Side-chain swaps in a minibinder against a CoA pyrophosphatase

The starting design is a 64-residue minibinder that rests two helices and its terminal loops against a CoA pyrophosphatase from an Ignavibacteria bacterium. Every structure and outcome described here is a computational prediction, and none has been measured.

Target sequence: MQDNKNKIEIIKFISERLKSHLPGREAQIKMAPSIDGQLIRGFDAPKNARASSVLLLLFPNHDDSDLSILFTLRSNNLNSHSGQISFPGGRKEKHETLIETALRETREEIGIETSGIQILGKLSTLYVPPSNAIIHPFVAYLDYLPETKPNQNEVVEVFPVSLNYFFENQYEKEVWGYNGYNMVVPLWKVHKTTPLWGATAMILMEFLTLLKE

Starting binder sequence: MSRMTPEQFLRVLESIFEEEAADYLRQNADRMSPDEIREFLRENREFLEDLREQVRSGELEPVR

Predicted complex (target, then binder):
């Protein structure tokens, strides 16, 4: 009874915040990588950018006192790079909405039932140059711990991270060598092999900033 | 110099994005048609042109 009331209040709070002023690009760029003090992410989308969606899915963890966010560790087809941590998502197909894209990709990549997922709202868009994608992030809630069946062709692993972890642990900055330059990378160490950084971290920072205001 | 000139920074960005585009193709080309690969390359060139305008206008801000 008490745990259900607390979850209802938290979800209502998140929903109301998503309908108000979003923190936007100013929050996103706090997690953007940089070289020589200049951002290498956060650019405006070109006119021909292709729509994509991702799902920031909140759900109760084993403790039921906390919400968790579901992440994927992406597969790669080559051995030259480890995968990246991301939200479920992908490119919009014709004849579907952006919300339908997020739900379809979530089903396809992590194998959960999506009929019980409640969309709470959306965050600001973010442009990703390699795929010419403009990402529309949706924040969603499932009121139980989902059973996952990861699609091994798309993802290596699906894993939860407690929302409280992000409030209790500051992000770190690392310096990576990249094509002869020193890149400063803001990140969270939420996985034993792969940091959470890049577009996913930028989207997450806006969400965390929204909850703190 | 204590900071790159806009032209130096553009060269750095172009190098980074060209390498990222190559990585994308290495990971995805076997699922792309020749027309899709051509379109991808054209889109990346257009992005780099838009990026040049953003850098020259001062819309890209340093992280400090």
């Amino acid at each position: 009874m008490q745990d259900n009331k607390n979850k209802i209040e938290i979800i209502k709070f998140i929903s109301e915040r998503l309908k108000s002023h979003l923190p936007g690009r100013e929050a996103q760029i706090k997690m953007a990588p940089s070289i020589d003090g200049q951002l290498i992410r956060g650019f405006d989308a070109p006119k021909n950018a292709r729509a994509s969606s991702v799902l920031l899915l909140l759900f109760p963890n084993h403790d039921d006192s906390d919400l968790s966010i579901l992440f994927t560790l992406r597969s790669n087809n080559l051995n030259s790079h480890s995968g990246q941590i991301s939200f479920p998502g992908g490119r919009k197909e014709k004849h579907e909405t952006l919300i339908e894209t997020a739900l379809r990709e979530t089903r396809e990549e992590i194998g959960i039932e999506t009929s019980g997922i409640q969309i709470l709202g959306k965050l600001s868009t973010l442009y990703v140059p390699p795929s010419n994608a403009i990402i529309h992030p949706f924040v969603a809630y499932l009121d139980y711990l989902p059973e996952t069946k990861p699609n091994q062709n798309e993802v290596v692993e699906v894993f939860p991270v407690s929302l409280n972890y992000f409030f209790e642990n500051q992000y770190e900055k690392e310096v990576w060598g990249y094509n002869g330059y020193n890149m400063v990378v803001p990140l969270w160490k939420v996985h034993k092999t792969t940091p959470l950084w890049g577009a996913t971290a930028m989207i997450l920072m806006e969400f965390l900033t929204l909850l703190k205001e | 110099m204590s900071r790159m000139t806009p032209e130096q920074f553009l060269r750095v960005l172009e190098s980074i994005f060209e390498e990222e585009a190559a990585d994308y193709l290495r990971q995805n080309a076997d699922r792309m048609s020749p027309d899709e690969i051509r379109e991808f390359l054209r889109e990346n060139r257009e992005f780099l042109e838009d990026l040049r305008e953003q850098v020259r206008s001062g819309e890209l801000e340093p992280v400090r």

The binder's first helix lies across the target's loop residues Ile35 to Phe43, reaching Tyr178 and Tyr181 as well as Pro129 and Pro130. Its second helix sets acidic side chains beside the target's Asn48, Arg50 and Asn132, and a phenylalanine against Tyr127. Each candidate is made from, and compared with, the best design so far, called the reference. Swaps always denote binder residues.

The first candidate is I16F+E43D. Ile16, in the first helix, contacts the target's Ile40 and Tyr178, while Glu43, in the second, forms a salt bridge to Arg50 and a hydrogen bond to Asn132. According to the structural model, the pair increases binding, and it becomes the reference. Phe16 additionally reaches the target's Met183, and Asp43 adds a hydrogen bond to Asn48, with the earlier contacts preserved. Fuller hydrophobic packing and a better-placed carboxylate may both contribute.

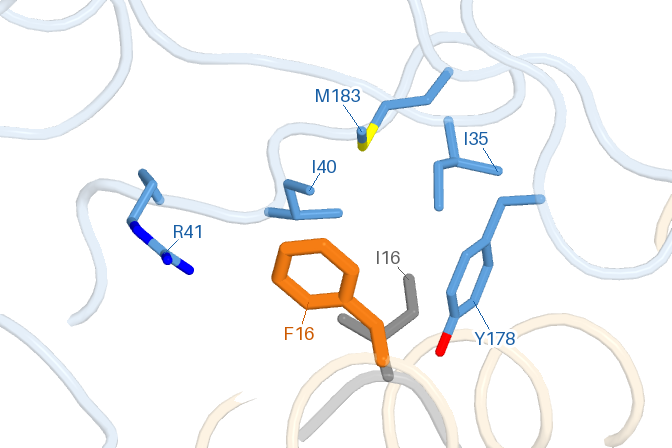
I16F, with the old side chain in gray, the new one in orange, and target residues including Ile40, Tyr178 and Met183 in blue. The close-ups each come from a single predicted structure, whose polar contacts are dashed; some don't hold up in repeat predictions, and the text doesn't count them.

In A21F+V63G, Ala21 of the first helix has no stable partner, and Val63 of the C-terminal tail lies against the target's Gly37. In a word, the prediction is better, and both swaps are carried forward. Phe21 covers the target's Pro129 and Pro130, whereas Gly63 only grazes Asp36. Proline rings are good partners for an aromatic face, which suggests a reason, although neither swap is tested alone.

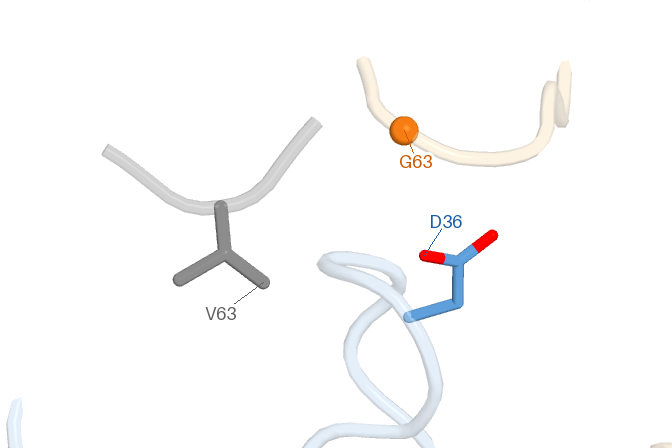
V63G near the target's Asp36, with the old binder laid onto the new pose.

F47H changes the second-helix residue that sits among the target's Phe43, Tyr127 and Pro129. Upon this swap, the complex is predicted to form far less readily, so Phe47 stays. No reliable pose emerges. A smaller, more polar ring is probably a poor match for this hydrophobic cluster.

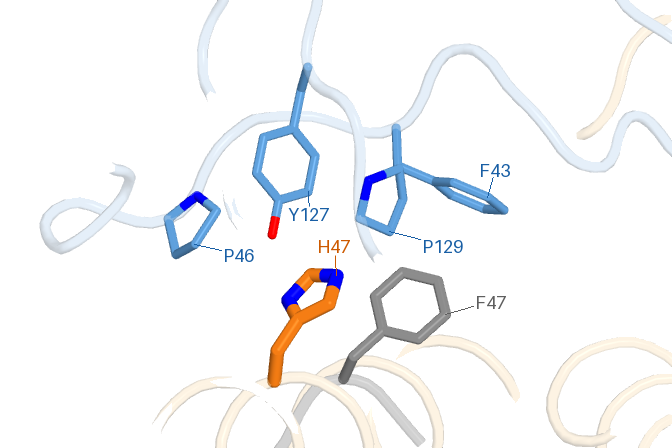
F47H beside the target's Phe43, Tyr127 and Pro129.

V12A trims a first-helix residue that rests on the target's Tyr181. The model indicates increased binding, and this candidate becomes the reference. Ala12 still meets Tyr181, now joined by the binder's Met4, while the binder's Phe16 and Glu19 gain contact with the target's His81 and Glu19 leaves Tyr178. The smaller side chain may let the helix settle more comfortably, and alanine also favors helical structure.

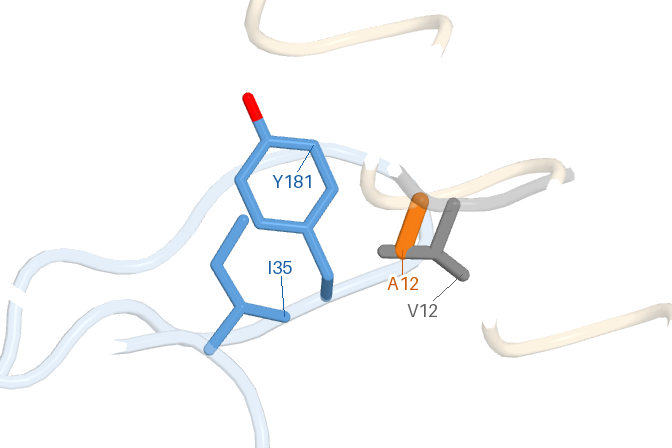
V12A beside the target's Ile35 and Tyr181.

L13Y+E61N alters Leu13, which now lies on the target's Ile35, and the tail residue Glu61, which brushes Gln38. The computed verdict is much worse, and the reference stands. Tyr13 contacts the target's Ile40 and Phe43, Asn61 finds no lasting partner, and the binder shifts, losing its contacts with His81 and a hydrogen bond to Ser80. The bulky tyrosine may displace the helix, though a role for Asn61 cannot be excluded.

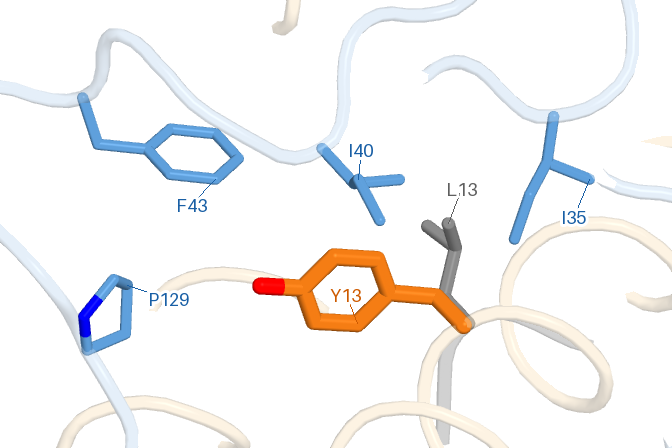
L13Y among the target's Ile35, Ile40, Phe43 and Pro129.

L60A shortens a tail residue that packs against the target's Gln38. The complex is expected to form far less readily, and Leu60 is retained. Ala60 makes only glancing contact with the target's Phe43, and the pose moves, taking the binder's Leu13 and Phe16 off Ile35. The leucine plausibly braces the binder against this target loop in a way that a methyl group cannot.

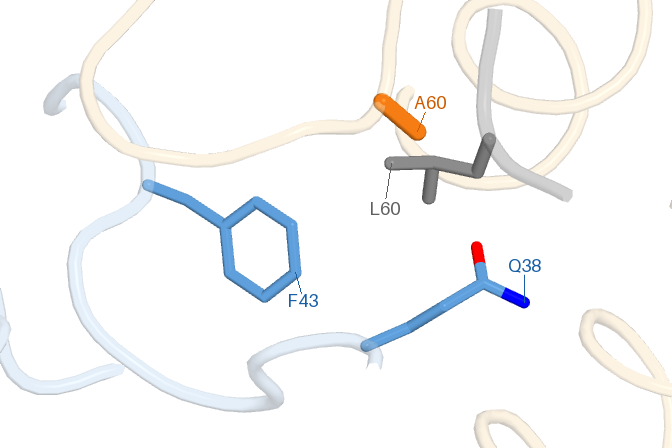
L60A with the target's Gln38 and Phe43.

E61K reverses the charge of the tail residue at the fringe of the target's Gln38. According to the model, it leaves binding essentially unaffected, and it is not adopted. Lys61 is just as peripheral, so charge here seems to matter little.

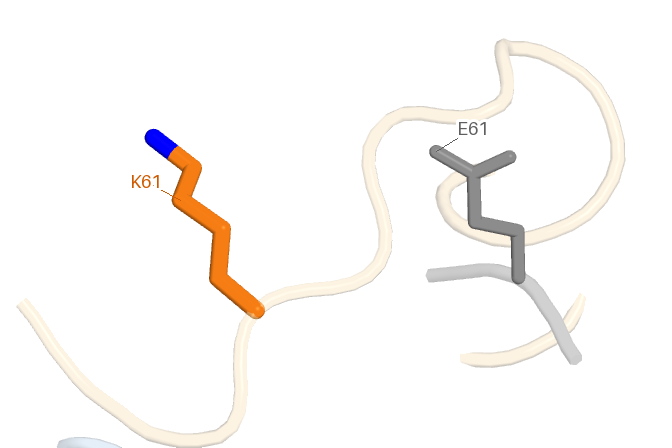
E61K, with the old binder laid onto the new pose and no target residue close enough to be drawn.

S15F+R31N replaces two first-helix residues that lightly touch the target, Ser15 at Tyr181 and Arg31 at Asn153. The prediction is far worse, and neither swap is kept. Phe15 packs against the target's Asn179 and Tyr181, but Asn31 has no stable contact, and the interactions with His81 and Ser80 disappear. Either crowding at position 15 or the loss of a long cationic side chain at 31 could be responsible.

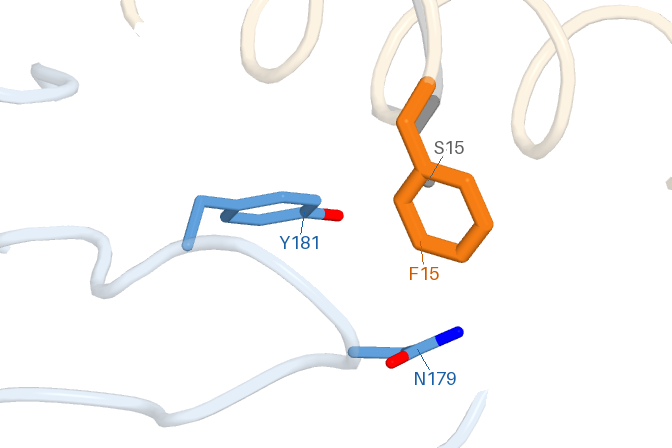
S15F beside the target's Asn179 and Tyr181.

S15F+F16Y+F21M+R31Q revisits those two positions and also changes Phe21, on the target's proline pair, and Phe16, which contacts Ile35, Ile40, His81, Tyr181 and Met183. The modelled complex forms far less readily, leaving the reference unchanged. There is no dependable pose to inspect. A hydroxyl in largely hydrophobic surroundings and the removal of a ring from the prolines are both plausible costs, but the four swaps cannot be separated.

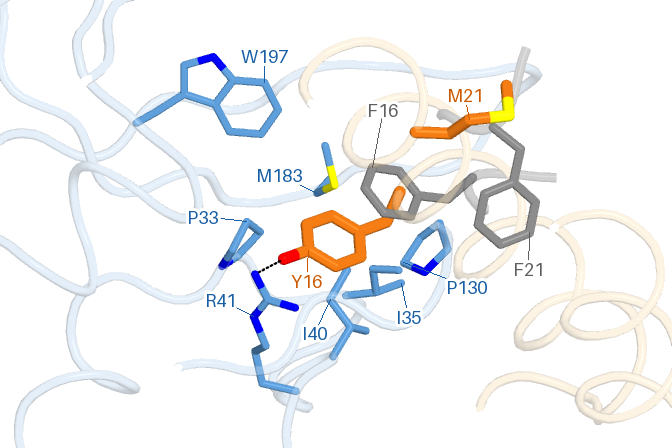
F16Y and F21M, with target residues including Ile35, Ile40, Pro130, Met183 and Trp197.

P62D changes a tail proline that only skims the target's Asp36. The model indicates a large decrease in binding, so Pro62 remains. Asp62 has no consistent partner, and the binder slips, with its Leu13 and Phe16 again leaving the target's Ile35. So slight an original contact hardly explains the result; the proline may stiffen the tail, or the new carboxylate may be repelled by Asp36.

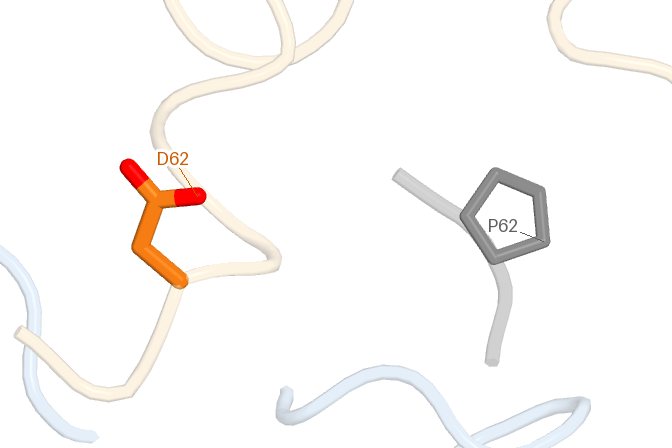
P62D, with the old binder laid onto the new pose and no target residue near enough to be shown.

E39K+R64E reverses two charges. Glu39, in the second helix, is at this stage only loosely in touch with the target's Arg50, as is the terminal Arg64 with Asp36, Gly37 and Gln38. The computed outcome is much worse, and the pair is set aside. Lys39 grazes the target's Asn48 and Asn132, Glu64 makes no steady contact, and the His81 contacts are lost. Each swap puts a like charge near a charged target residue, Arg50 or Asp36, so repulsion at either site is a reasonable inference.

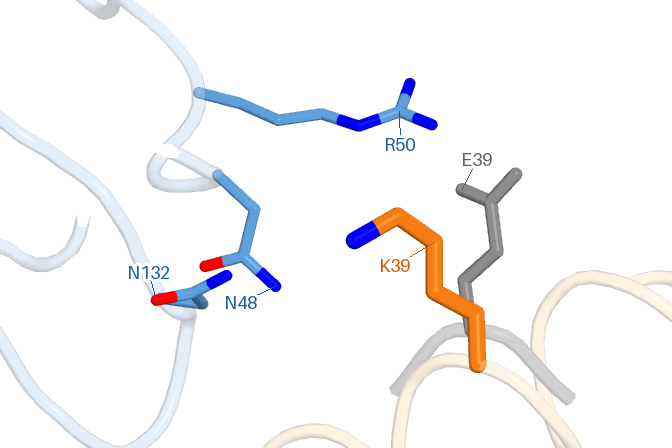
E39K near the target's Asn48, Arg50 and Asn132.

F47M returns to the phenylalanine lodged among the target's Phe43, Tyr127 and Pro129. Upon this swap, the complex is predicted to form far less readily, and the reference holds. As with histidine, no trustworthy pose is found. Since methionine is nonpolar, the site appears to need the size and flat shape of the phenyl ring as well as its hydrophobicity.

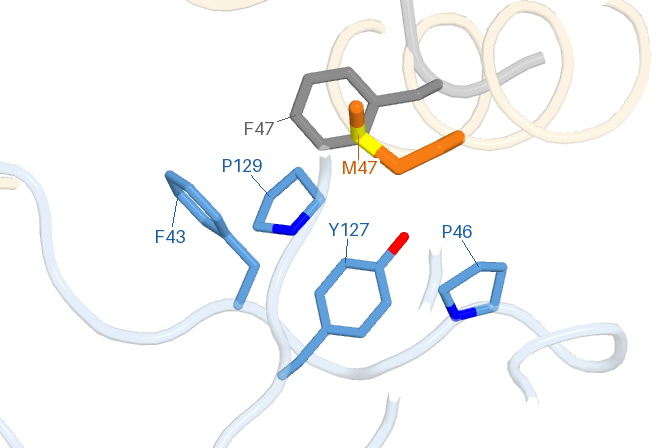
F47M beside the target's Phe43, Tyr127 and Pro129.

A12V+F47M combines that replacement of Phe47 with a return to valine at position 12, where alanine touches the target's Tyr181. According to the model, binding decreases sharply, and neither swap is carried forward. In a shifted pose, Val12 contacts the target's Ile35 and Tyr181, while Met47 keeps Tyr127 but misses Phe43 and Pro129. This supports the view that methionine cannot span the cluster.

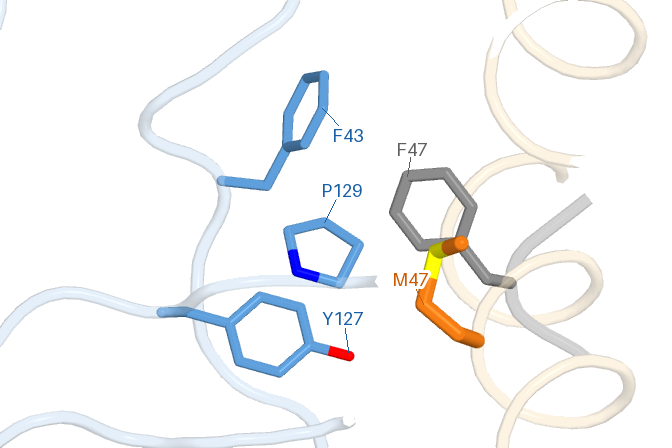
F47M, as part of A12V+F47M, with the target's Phe43, Tyr127 and Pro129.

F9S+Y24L replaces two aromatics of the first helix: Phe9, on the target's Gln38, and Tyr24, on Pro130 and Ser131. In short, the prediction is far worse, and both rings stay. Ser9 hydrogen-bonds to Gln38 and Leu24 retains only Pro130, while the pose shifts and the binder's Met4 leaves the target's Tyr181. The new hydrogen bond probably cannot repay the lost packing, though which ring matters more is unresolved.

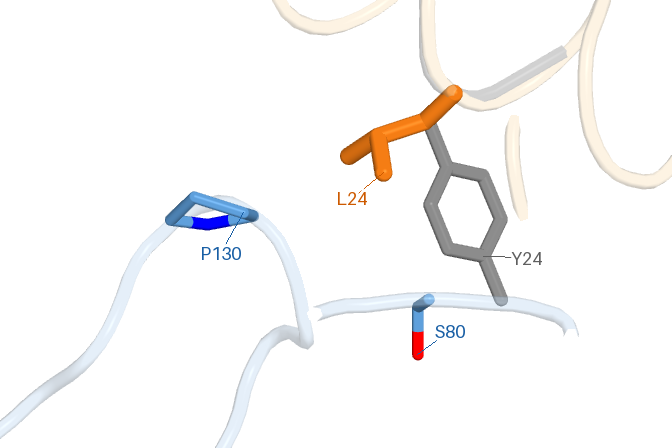
Y24L with the target's Ser80 and Pro130, the old binder laid onto the new pose.

L13V+S15D+F17Y+R31K lies wholly within the first helix. Leu13 rests on the target's Ile35 and Phe17 on Ile40, Phe43 and Pro129, while Ser15 and Arg31 merely brush Tyr181 and Asn153, respectively. The complex is predicted to form more readily, and this candidate becomes the reference. Tyr17 keeps Phe43 and Pro129 while hydrogen-bonding to the target's Arg41 and the backbone of Ile40. Val13 packs on Ile40, Asp15 makes a backbone hydrogen bond with Tyr178, and Lys31 forms a salt bridge to Glu154. These polar links may account for the gain, but no swap can be credited individually. The contacts with the target's His81 vanish here too, so their loss is unlikely by itself to explain the earlier declines.

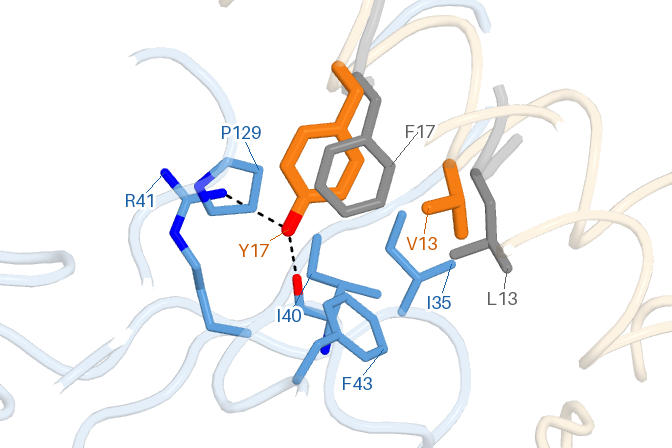
F17Y and L13V among the target's Ile35, Ile40, Arg41, Phe43 and Pro129.

This candidate is the best overall, with a confidently modelled interface and much better predicted binding than the starting design. It carries V12A+L13V+S15D+I16F+F17Y+A21F+R31K+E43D+V63G.

Final binder sequence: MSRMTPEQFLRAVEDFYEEEFADYLRQNADKMSPDEIREFLRDNREFLEDLREQVRSGELEPGR

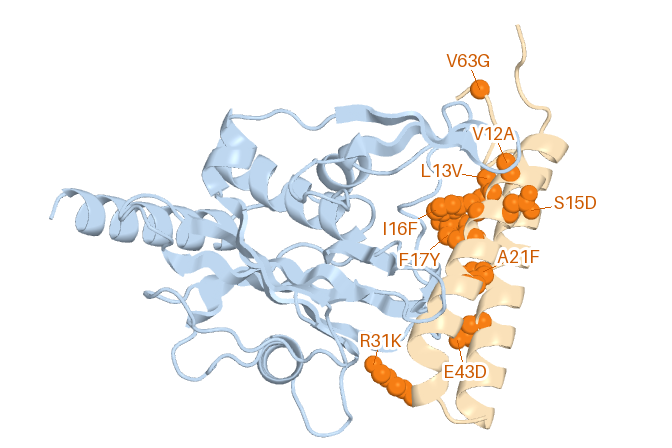
The whole final complex, with the target in pale blue, the binder in pale orange, and side chains that differ from the start as orange spheres.

For this target, the predictions favor a largely aromatic binding face. The clearest preference is for the binder's Phe47 against the target's Phe43, Tyr127 and Pro129. Single swaps also support a small residue at position 12, beside the target's Tyr181, and Leu60 and Pro62 in the tail. Evidence from combined swaps favors binder Phe16 against target Ile40, Tyr178, Met183 and Trp197, Phe9 along the Ile35 to Ile40 loop, Phe21 and Tyr24 over Pro130, and a tyrosine at 17 that can both pack and hydrogen-bond.

Around this core, the predictions favor complementary polar groups: binder acids at 20 and 39 facing the target's Arg41 and Arg50, Asp43 by Asn48 and Asn132, and Lys31 opposite Glu154. They disfavor histidine or methionine at 47, alanine at 60 and aspartate at 62. Less certainly, because these changes come with others, they argue against bulky rings at 13 and 15, the removal of aromatics from the first helix, and like charges near the target's Arg50 or Asp36.